# Substitutions in a minibinder against a Caudoviricetes coil containing protein

The target was a coil containing protein from unclassified Caudoviricetes.

Target sequence: MKLTLKTCLARADELGIEIHGDPSYRGDCPLEDSDLASFFAWDRYNYPQYESLIFHCETEFNPTSDSSYAYHTKSKAKGRLDGIADIVCLPVSSGAPAFLCELKRLDISKSLASKKRKEHFETQLLLLSSQKSFGNIAIVALGLEATRTAFKEYIDEYGKS

Starting binder sequence: MLDYDINDPEERKAAAPLVIAFIAYGDQVFPDEPEFREKQRELYAKYPEIDEDFIEENPEMLEEVLAFMAEKPSEEQLEKLEAFYEKHPDQ

In silico complex, binder last:
């Protein structure tokens, strides 16, 4: 079957993975990396108490990256999991689920503009579905505001006052 | 760089990365270039699903984009766009 944006979105629905935001939006929007950086800056300002629980796992090879040794371009043999969500938050309270969020651009067609990106999205969806099967919150969010809103809802439900 | 024979499927396939870069990243690479932004919005309105397979199968769309790229952006701007694409979406 030919991979299209429509089949990618249908695949998320088939796997029970919520897409937060408007998948029909088309227009100018920041890069995923820009929104991700803005999310973590916002998170650290608003939720410093959870700083040690929430992180980004770098999975792309980037030869110009100055990332820490923990984020070095090491093989899967050292535990790198290709396709893991951009944002991972360990449980914020006793009995809470973890929160995993794959951040896509506000205009998701730009995130999935190539065949390679559509194929990688399938890998990302399968990992999110696996996390959901263990009782964790596992979603796709389109753009910065959808991501912030989803995390705020998670904290409102499970966080400590 | 823009000398693609749009009647040759292999050359349409070869052109796809540049067109995808223009569509996906033009708003980030050329934020102060209103002609690129307007063309990008026009293409989104006409072609809501653009990828390698669509570009390969749609020579009229490819011709439209290549004609714009040959007329408006400088060679330096085209090199900037291509370099941006190589760094961000590909390994």
């Amino acid at each position: 079957m030919k991979l299209t944006l429509k089949t990618c979105l249908a695949r998320a629905d088939e796997l029970g993975i919520e897409i937060h935001g408007d998948p029909s939006y088309r227009g100018d929007c920041p890069l995923e990396d820009s929104d991700l950086a803005s999310f973590f800056a916002w998170d650290r300002y608003n939720y410093p108490q959870y700083e040690s629980l929430i992180f980004h796992c770098e999975t792309e090879f980037n030869p110009t990256s100055d990332s820490s040794y923990a984020y070095h371009t090491k093989s899967k043999a050292k535990g790198r999991l290709d396709g893991i969500a951009d944002i991972v938050c360990l449980p914020v309270s006793s009995g809470a689920p973890a929160f995993l969020c794959e951040l896509k651009r506000l205009d998701i067609s730009k995130s999935l503009a190539s065949k390679k990106r559509k194929e990688h999205f399938e890998t990302q969806l399968l990992l999110l579905s696996s996390q959901k099967s263990f009782g964790n919150i596992a979603i796709v969010a389109l753009g910065l505001e959808a991501t912030r809103t989803a995390f705020k809802e998670y904290i409102d439900e499970y966080g400590k006052s | 760089m823009l000398d693609y024979d749009i009647n040759d499927p292999e050359e349409r396939k070869a052109a796809a990365p540049l067109v995808i870069a223009f569509i996906a990243y033009g708003d980030q690479v050329f934020p102060d270039e209103p002609e690129f932004r307007e063309k990008q919005r026009e293409l989104y309105a006409k072609y809501p699903e653009i990828d390698e397979d669509f570009i390969e199968e749609n020579p009229e769309m490819l011709e439209e984009v290549l004609a714009f790229m040959a007329e408006k952006p400088s060679e330096e701007q085209l090199e900037k766009l291509e370099a941006f694409y190589e760094k961000h979406p590909d390994q």

All structures and binding effects described here were predicted by computation, and none was measured in a laboratory.

## 1. Q91R

Q91, the binder's C-terminal residue, lay in a loop and only grazed target K116. The predicted affinity conferred by Q91R roughly equalled that of the starting design, which was retained. The variant could not be placed reliably on the target, so the arginine's contacts remained unknown.

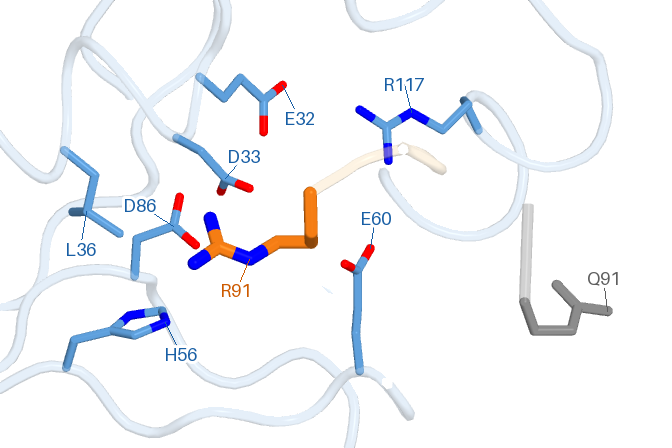
Q91R laid onto the earlier design's pose, with the old side chain gray, the new one orange and target residues, including E32, D33 and R117, blue. Each close-up shows one of several predicted models, with close polar atoms joined by dashes; a bond that most other predictions lack is treated as absent in the text.

## 2. Q40R+E71K

Binder Q40, in helix 2, brushed target D28 and K110, while E71, in helix 4, had no lasting target contact. Q40R+E71K seemed to enhance predicted affinity, and the variant became the best design so far.

R40 formed a salt bridge with target D28 as binder R37 gave up its own. Binder Y44 gained packing against target R26 and G27, and the backbone of binder P48 hydrogen-bonded to R26, although binder I20 and E49 lost some packing. K71 made no steady contact. A long, positive side chain beside the target aspartate was the likelier source of the gain, but neither substitution was tested alone.

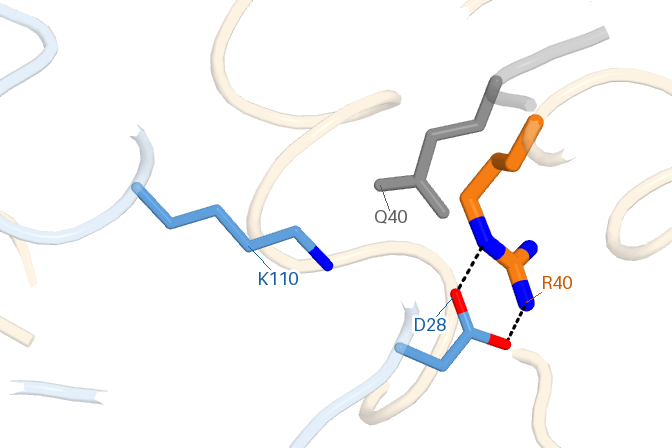
Q40R with target D28 and K110.

## 3. P48G+E57F

Binder P48, in a loop, hydrogen-bonded through its backbone to target R26, and E57, in helix 3, formed a salt bridge with target K2. The modelled grip of the P48G+E57F variant loosened greatly, and the pair was dropped.

No dependable pose emerged. Glycine may have made the loop too flexible, and phenylalanine could not replace the charge pairing, but their effects could not be separated.

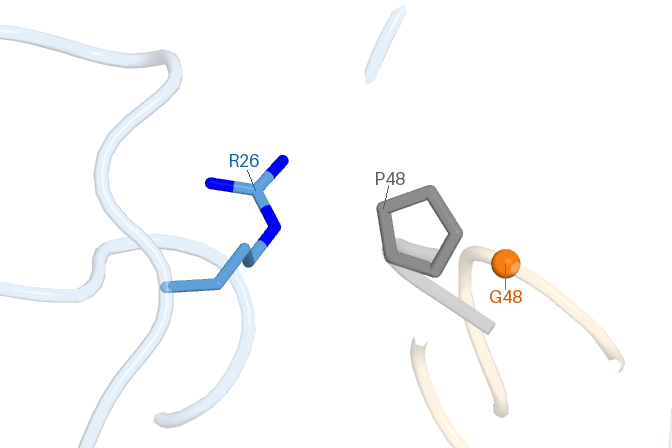
P48G with target R26.

## 4. P73F

Binder P73 sat in a loop with no steady target contact. With P73F, predicted binding improved greatly over the best design so far, and the substitution was carried forward.

F73 also stayed off the target. Binder E49 picked up a hydrogen bond to the backbone of target L5 and a salt bridge with target K118, while binder D27 lost its bonds to target C29, R105 and K110. This exchange did not explain so large a gain; an indirect effect on the binder's fold was possible.

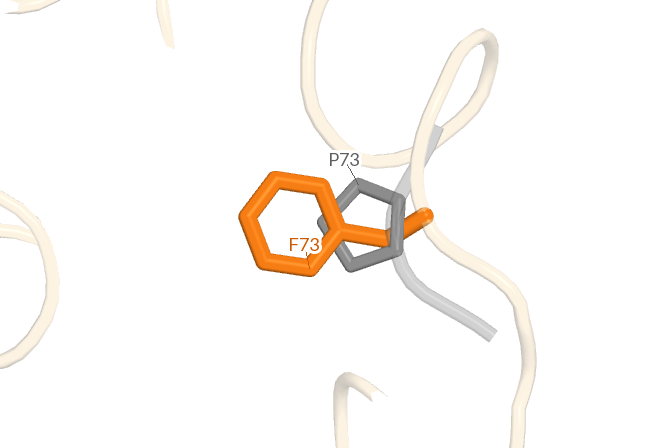
P73F, with no target residue near enough to be drawn.

## 5. Q91K

The binder's terminal Q91 now made glancing contact with target L31, E32, D33, R105 and K110. The computed affinity conferred by Q91K trailed that of the best design so far, so glutamine stayed.

The K91 backbone hydrogen-bonded to target R117, but binder E49 lost its salt bridge with target K118. Added positive charge alone was a doubtful explanation, since arginine here had been roughly neutral in the starting design.

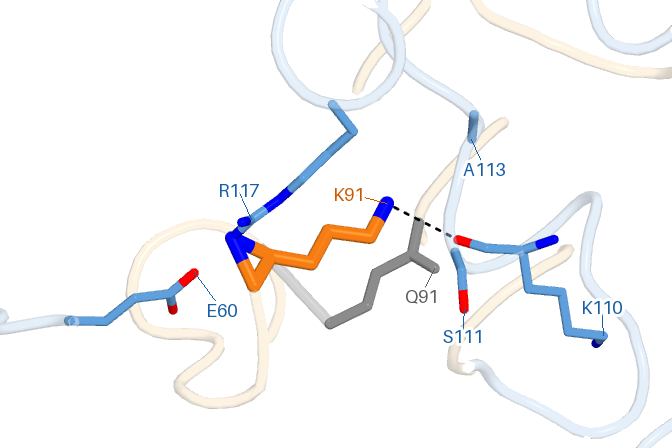
Q91K, with the old binder laid onto the new pose, beside target E60, K110, S111, A113 and R117.

## 6. I23T+D27H+E57P

In binder helix 1, I23 grazed target K110, and D27 rested against target D28 despite their shared negative charge. Binder E57 paired with target K2. I23T+D27H+E57P seemed to diminish predicted affinity sharply and was discarded.

The pose was too uncertain to assign contacts. Proline removed the charge facing K2 and may have distorted helix 3, though either helix 1 substitution could also have contributed.

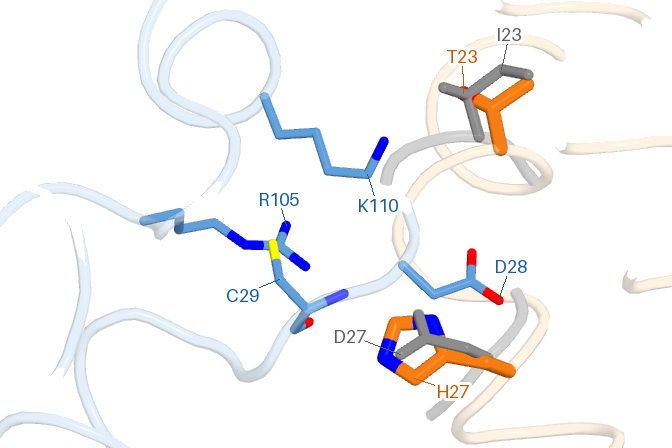
D27H and I23T laid onto the earlier design's pose, with target D28, C29, R105 and K110.

## 7. Q28E

Binder Q28, in helix 1, hydrogen-bonded to the backbone of target C29 and lay against target L31. The predicted grip of the Q28E variant loosened, and Q28 was kept.

E28 still touched L31 but lost the hydrogen bond. Elsewhere, a salt bridge formed between binder D90 and target R117, and the one between binder E49 and target K118 disappeared. The site probably needed glutamine's amide, which can donate a hydrogen bond where a charged carboxylate cannot.

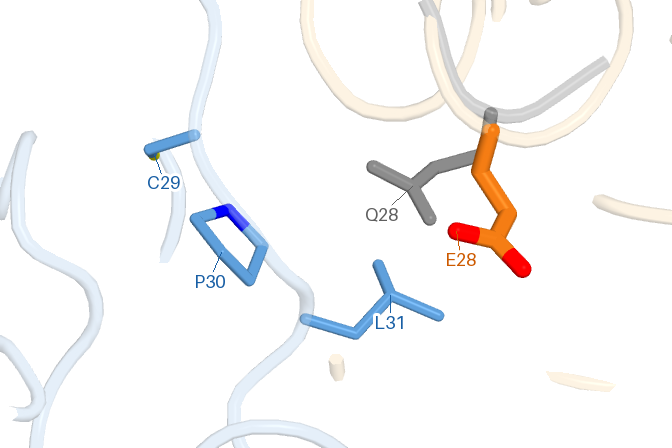
Q28E with target C29, P30 and L31.

## 8. M69F

Binder M69, in helix 4, made no persistent contact with the target. Relative to the best design so far, modelled binding improved with M69F, and the substitution was adopted.

F69 made no persistent contact either, and the interface contacts were unchanged, leaving the gain unexplained. The aromatic ring may have firmed up packing within the binder.

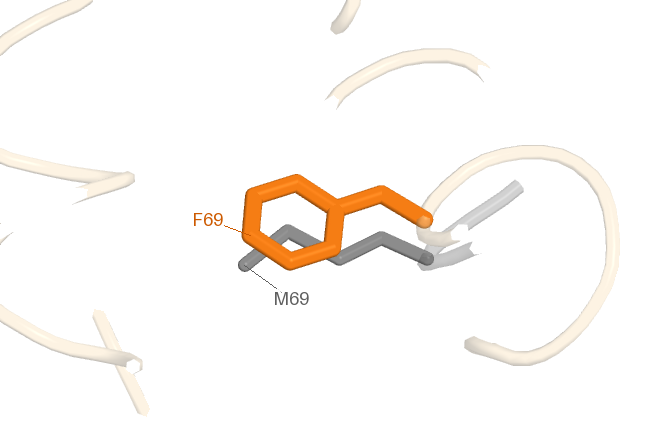
M69F, with no target residue within drawing distance.

## 9. D27K+D51W

Binder D27 lay against target D28, while D51, in a loop, touched target A113 and formed a salt bridge with target K118. The predicted affinity conferred by D27K+D51W fell far below that of the best design so far, and both aspartates were retained.

No reliable placement was found. Lysine might have complemented D28, but it also brought positive charge toward target R105 and K110, while tryptophan replaced the partner of K118 with uncharged bulk. Either could have caused the drop.

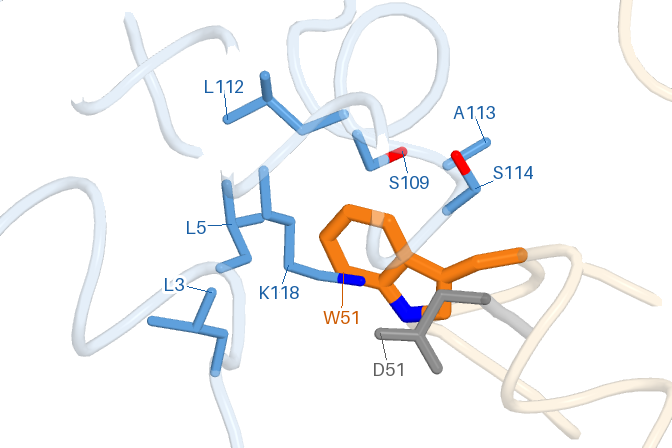
D51W with target residues including L5, A113, S114 and K118.

## 10. D53N+E57R

Both residues faced target K2 from binder helix 3, D53 through packing and E57 through a salt bridge. D53N+E57R seemed to diminish computed affinity severely and was not kept.

N53 scarcely reached K2, and R57 set a positive charge beside it. The backbone of binder D90 also lost a hydrogen bond to target R117. Together, the substitutions probably turned attraction to the lysine into repulsion.

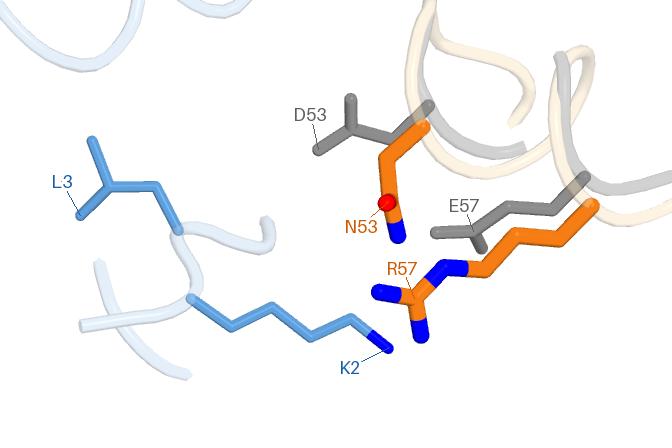
E57R and D53N with target K2 and L3.

## 11. P17K+A24T+D53E

In binder helix 1, P17 had no steady target contact, while A24 touched target K110 and hydrogen-bonded through its backbone to target R105. Binder D53 leaned on target K2. The modelled grip of the P17K+A24T+D53E variant tightened, and all three substitutions were carried forward.

K17 stayed off the target, T24 kept alanine's contacts, and E53 only skimmed target K2, L3 and K115. Binder D27 recovered its hydrogen bond to the target C29 backbone and its salt bridges with R105 and K110. In exchange, binder E49 lost its bonds to target L5 and K118, and binder E52 its packing against target S114. Helix 1 may have seated better, though no single substitution could be credited.

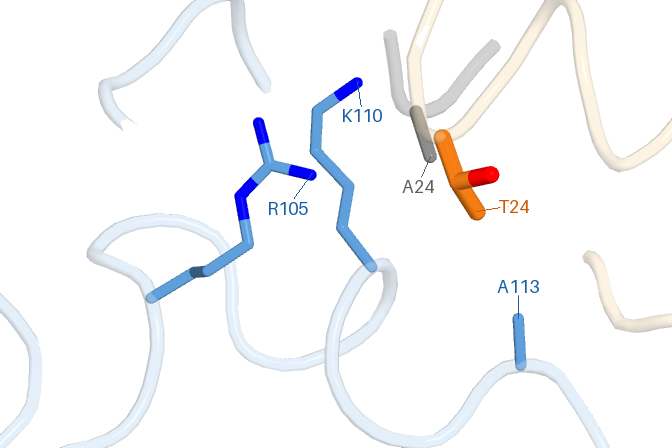
A24T with target R105, K110 and A113.

## 12. P48Y+H88D

Binder P48 held its backbone hydrogen bond to target R26, and H88, in the binder's tail, lightly touched target L31 and R117. With P48Y+H88D, predicted binding deteriorated greatly, and the best design so far stood.

Y48 kept the bond and added packing against target S24 and R26, while D88 had no steady contact. Binder D27 lost its bonds to target C29, R105 and K110. The binder may have shifted, but P73F had shed the same bonds and fared well, so their loss was an incomplete explanation.

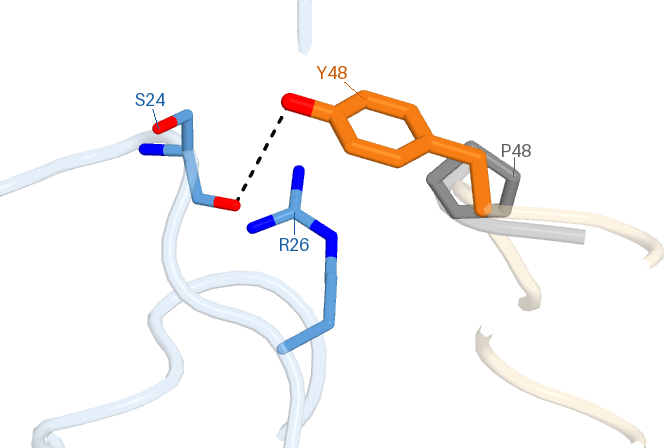
P48Y with target S24 and R26.

## 13. Q28W

Binder Q28 still hydrogen-bonded to the target C29 backbone and rested on target L31. The expected affinity conferred by Q28W lagged far behind that of the best design so far, and the variant was set aside.

W28 stayed against L31, and binder R37 regained a salt bridge with target D28, but the hydrogen bond to C29 vanished. Glutamate had lost it too, suggesting that packing alone was insufficient here.

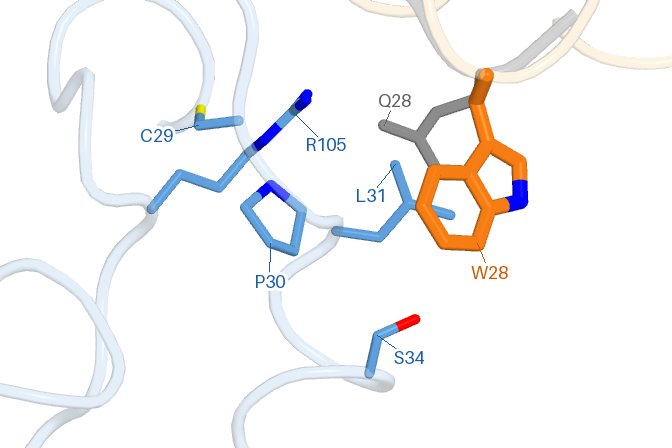
Q28W with target C29, P30, L31, S34 and R105.

## 14. Y25H+D27E+E57T

Binder Y25, in helix 1, lay against target L31. Binder D27 touched target D28 and bonded to target C29, R105 and K110, and binder E57 paired with target K2. Y25H+D27E+E57T seemed to diminish predicted affinity and was not adopted.

H25 kept the L31 contact, E27 lost only the R105 salt bridge, and T57 let go of K2. Binder I23 and Y44 lost contacts, binder R37 and F84 gained some, and binder R40 came near the like-charged K110. The lost charge pairs plausibly contributed, though the substitutions' shares were unclear.

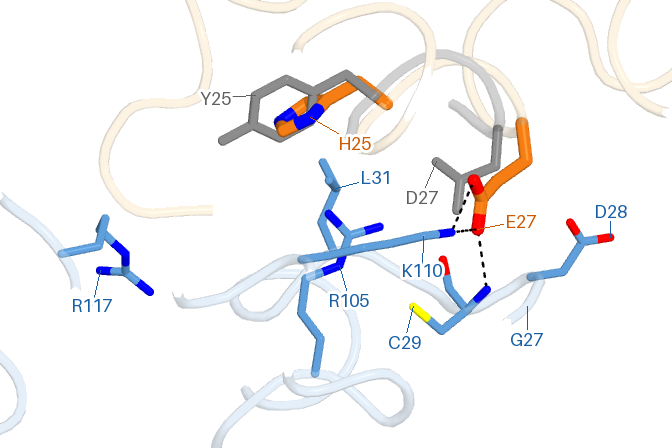
D27E and Y25H with target residues including D28, C29, L31, R105 and K110.

## 15. D27E

Binder D27 sat beside target D28, hydrogen-bonded to the target C29 backbone and bridged to target R105 and K110. The computed grip of the D27E variant loosened, so aspartate remained.

E27 preserved all these contacts, but its neighbours rearranged. Binder Y25 and Q28 reached R105, and binder R37 touched D28. Meanwhile, binder I23 lost its backbone hydrogen bond to K110, and binder Y44 lost its packing against target G27 and its hydrogen bond to D28. With charge unchanged, the extra methylene probably disturbed the surrounding fit.

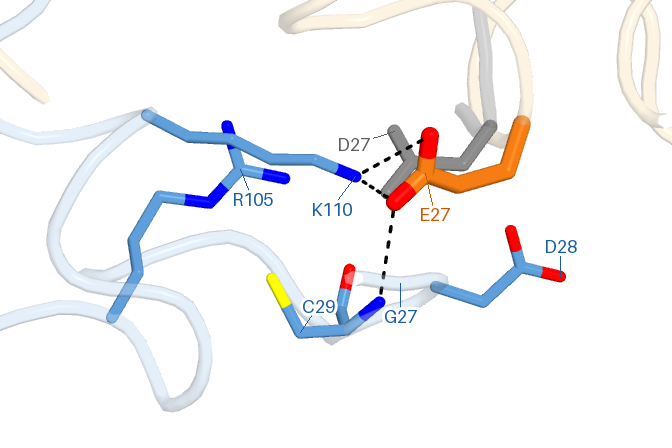
D27E with target G27, D28, C29, R105 and K110.

## 16. P48H+D90E

The backbone of binder P48 bonded to target R26. Binder D90, in the tail, lay against target R117 and hydrogen-bonded to it through its own backbone. With P48H+D90E, modelled binding deteriorated sharply relative to the best design so far, and the pair was dropped.

H48 kept the R26 bond, and E90 traded R117 for a salt bridge with target K116. Binder Y44 lost its hydrogen bond to target D28 and its packing against target D28 and K110. Every replacement of P48 had accompanied a large drop, hinting that its rigidity mattered, although none was tested alone.

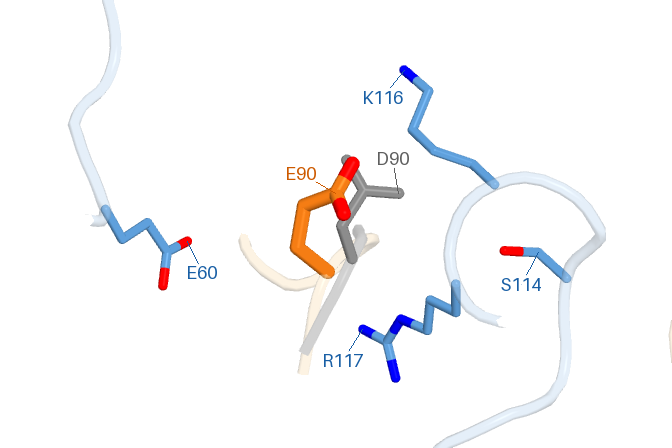
D90E with target E60, S114, K116 and R117.

## The final design and what the predictions favored

The best design overall came from variant 11 and carried P17K+A24T+Q40R+D53E+M69F+E71K+P73F. It was predicted to bind far better than the starting design, with a confidently modelled interface.

Final binder sequence: MLDYDINDPEERKAAAKLVIAFITYGDQVFPDEPEFREKRRELYAKYPEIDEEFIEENPEMLEEVLAFFAKKFSEEQLEKLEAFYEKHPDQ

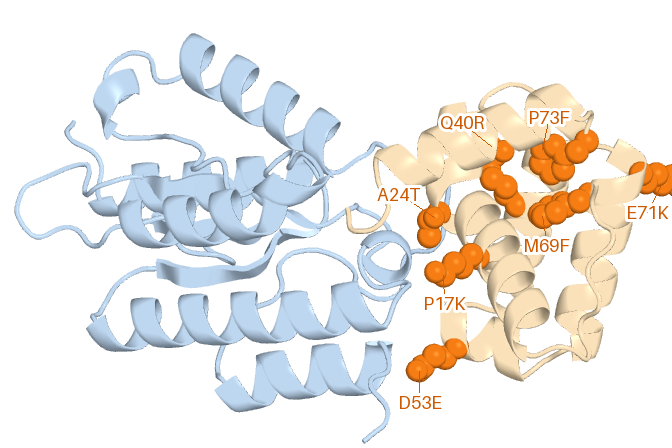
The whole final complex, with the target pale blue, the binder pale orange and side chains that differ from the start as orange spheres.

The predictions favored a binder that met target residues R26 to L31, R105 and K110 with helices 1 and 2. The clearest preferences were a short acid at binder position 27, facing R105 and K110, and glutamine at 28, bonding to the target C29 backbone. Less directly supported were arginine at 40 opposite target D28, tyrosine at 44 hydrogen-bonding to D28 and K110, and packing by binder I20 and Y25 against target A113 and L31, respectively.

Around this core, the favored design paired binder acids E49, D51 and E57 with target R26, K118 and K2, respectively. It kept proline at 48 and held target R117 with the backbone of its tail. Phenylalanines at binder positions 69 and 73 each improved predicted binding without steady target contact.

The predictions argued against lengthening binder D27 or replacing binder Q28 with glutamate or tryptophan. They also disfavored variants that removed the binder's proline at 48 or its negative charge at 27, 51 or 57, although that evidence came only from combined substitutions.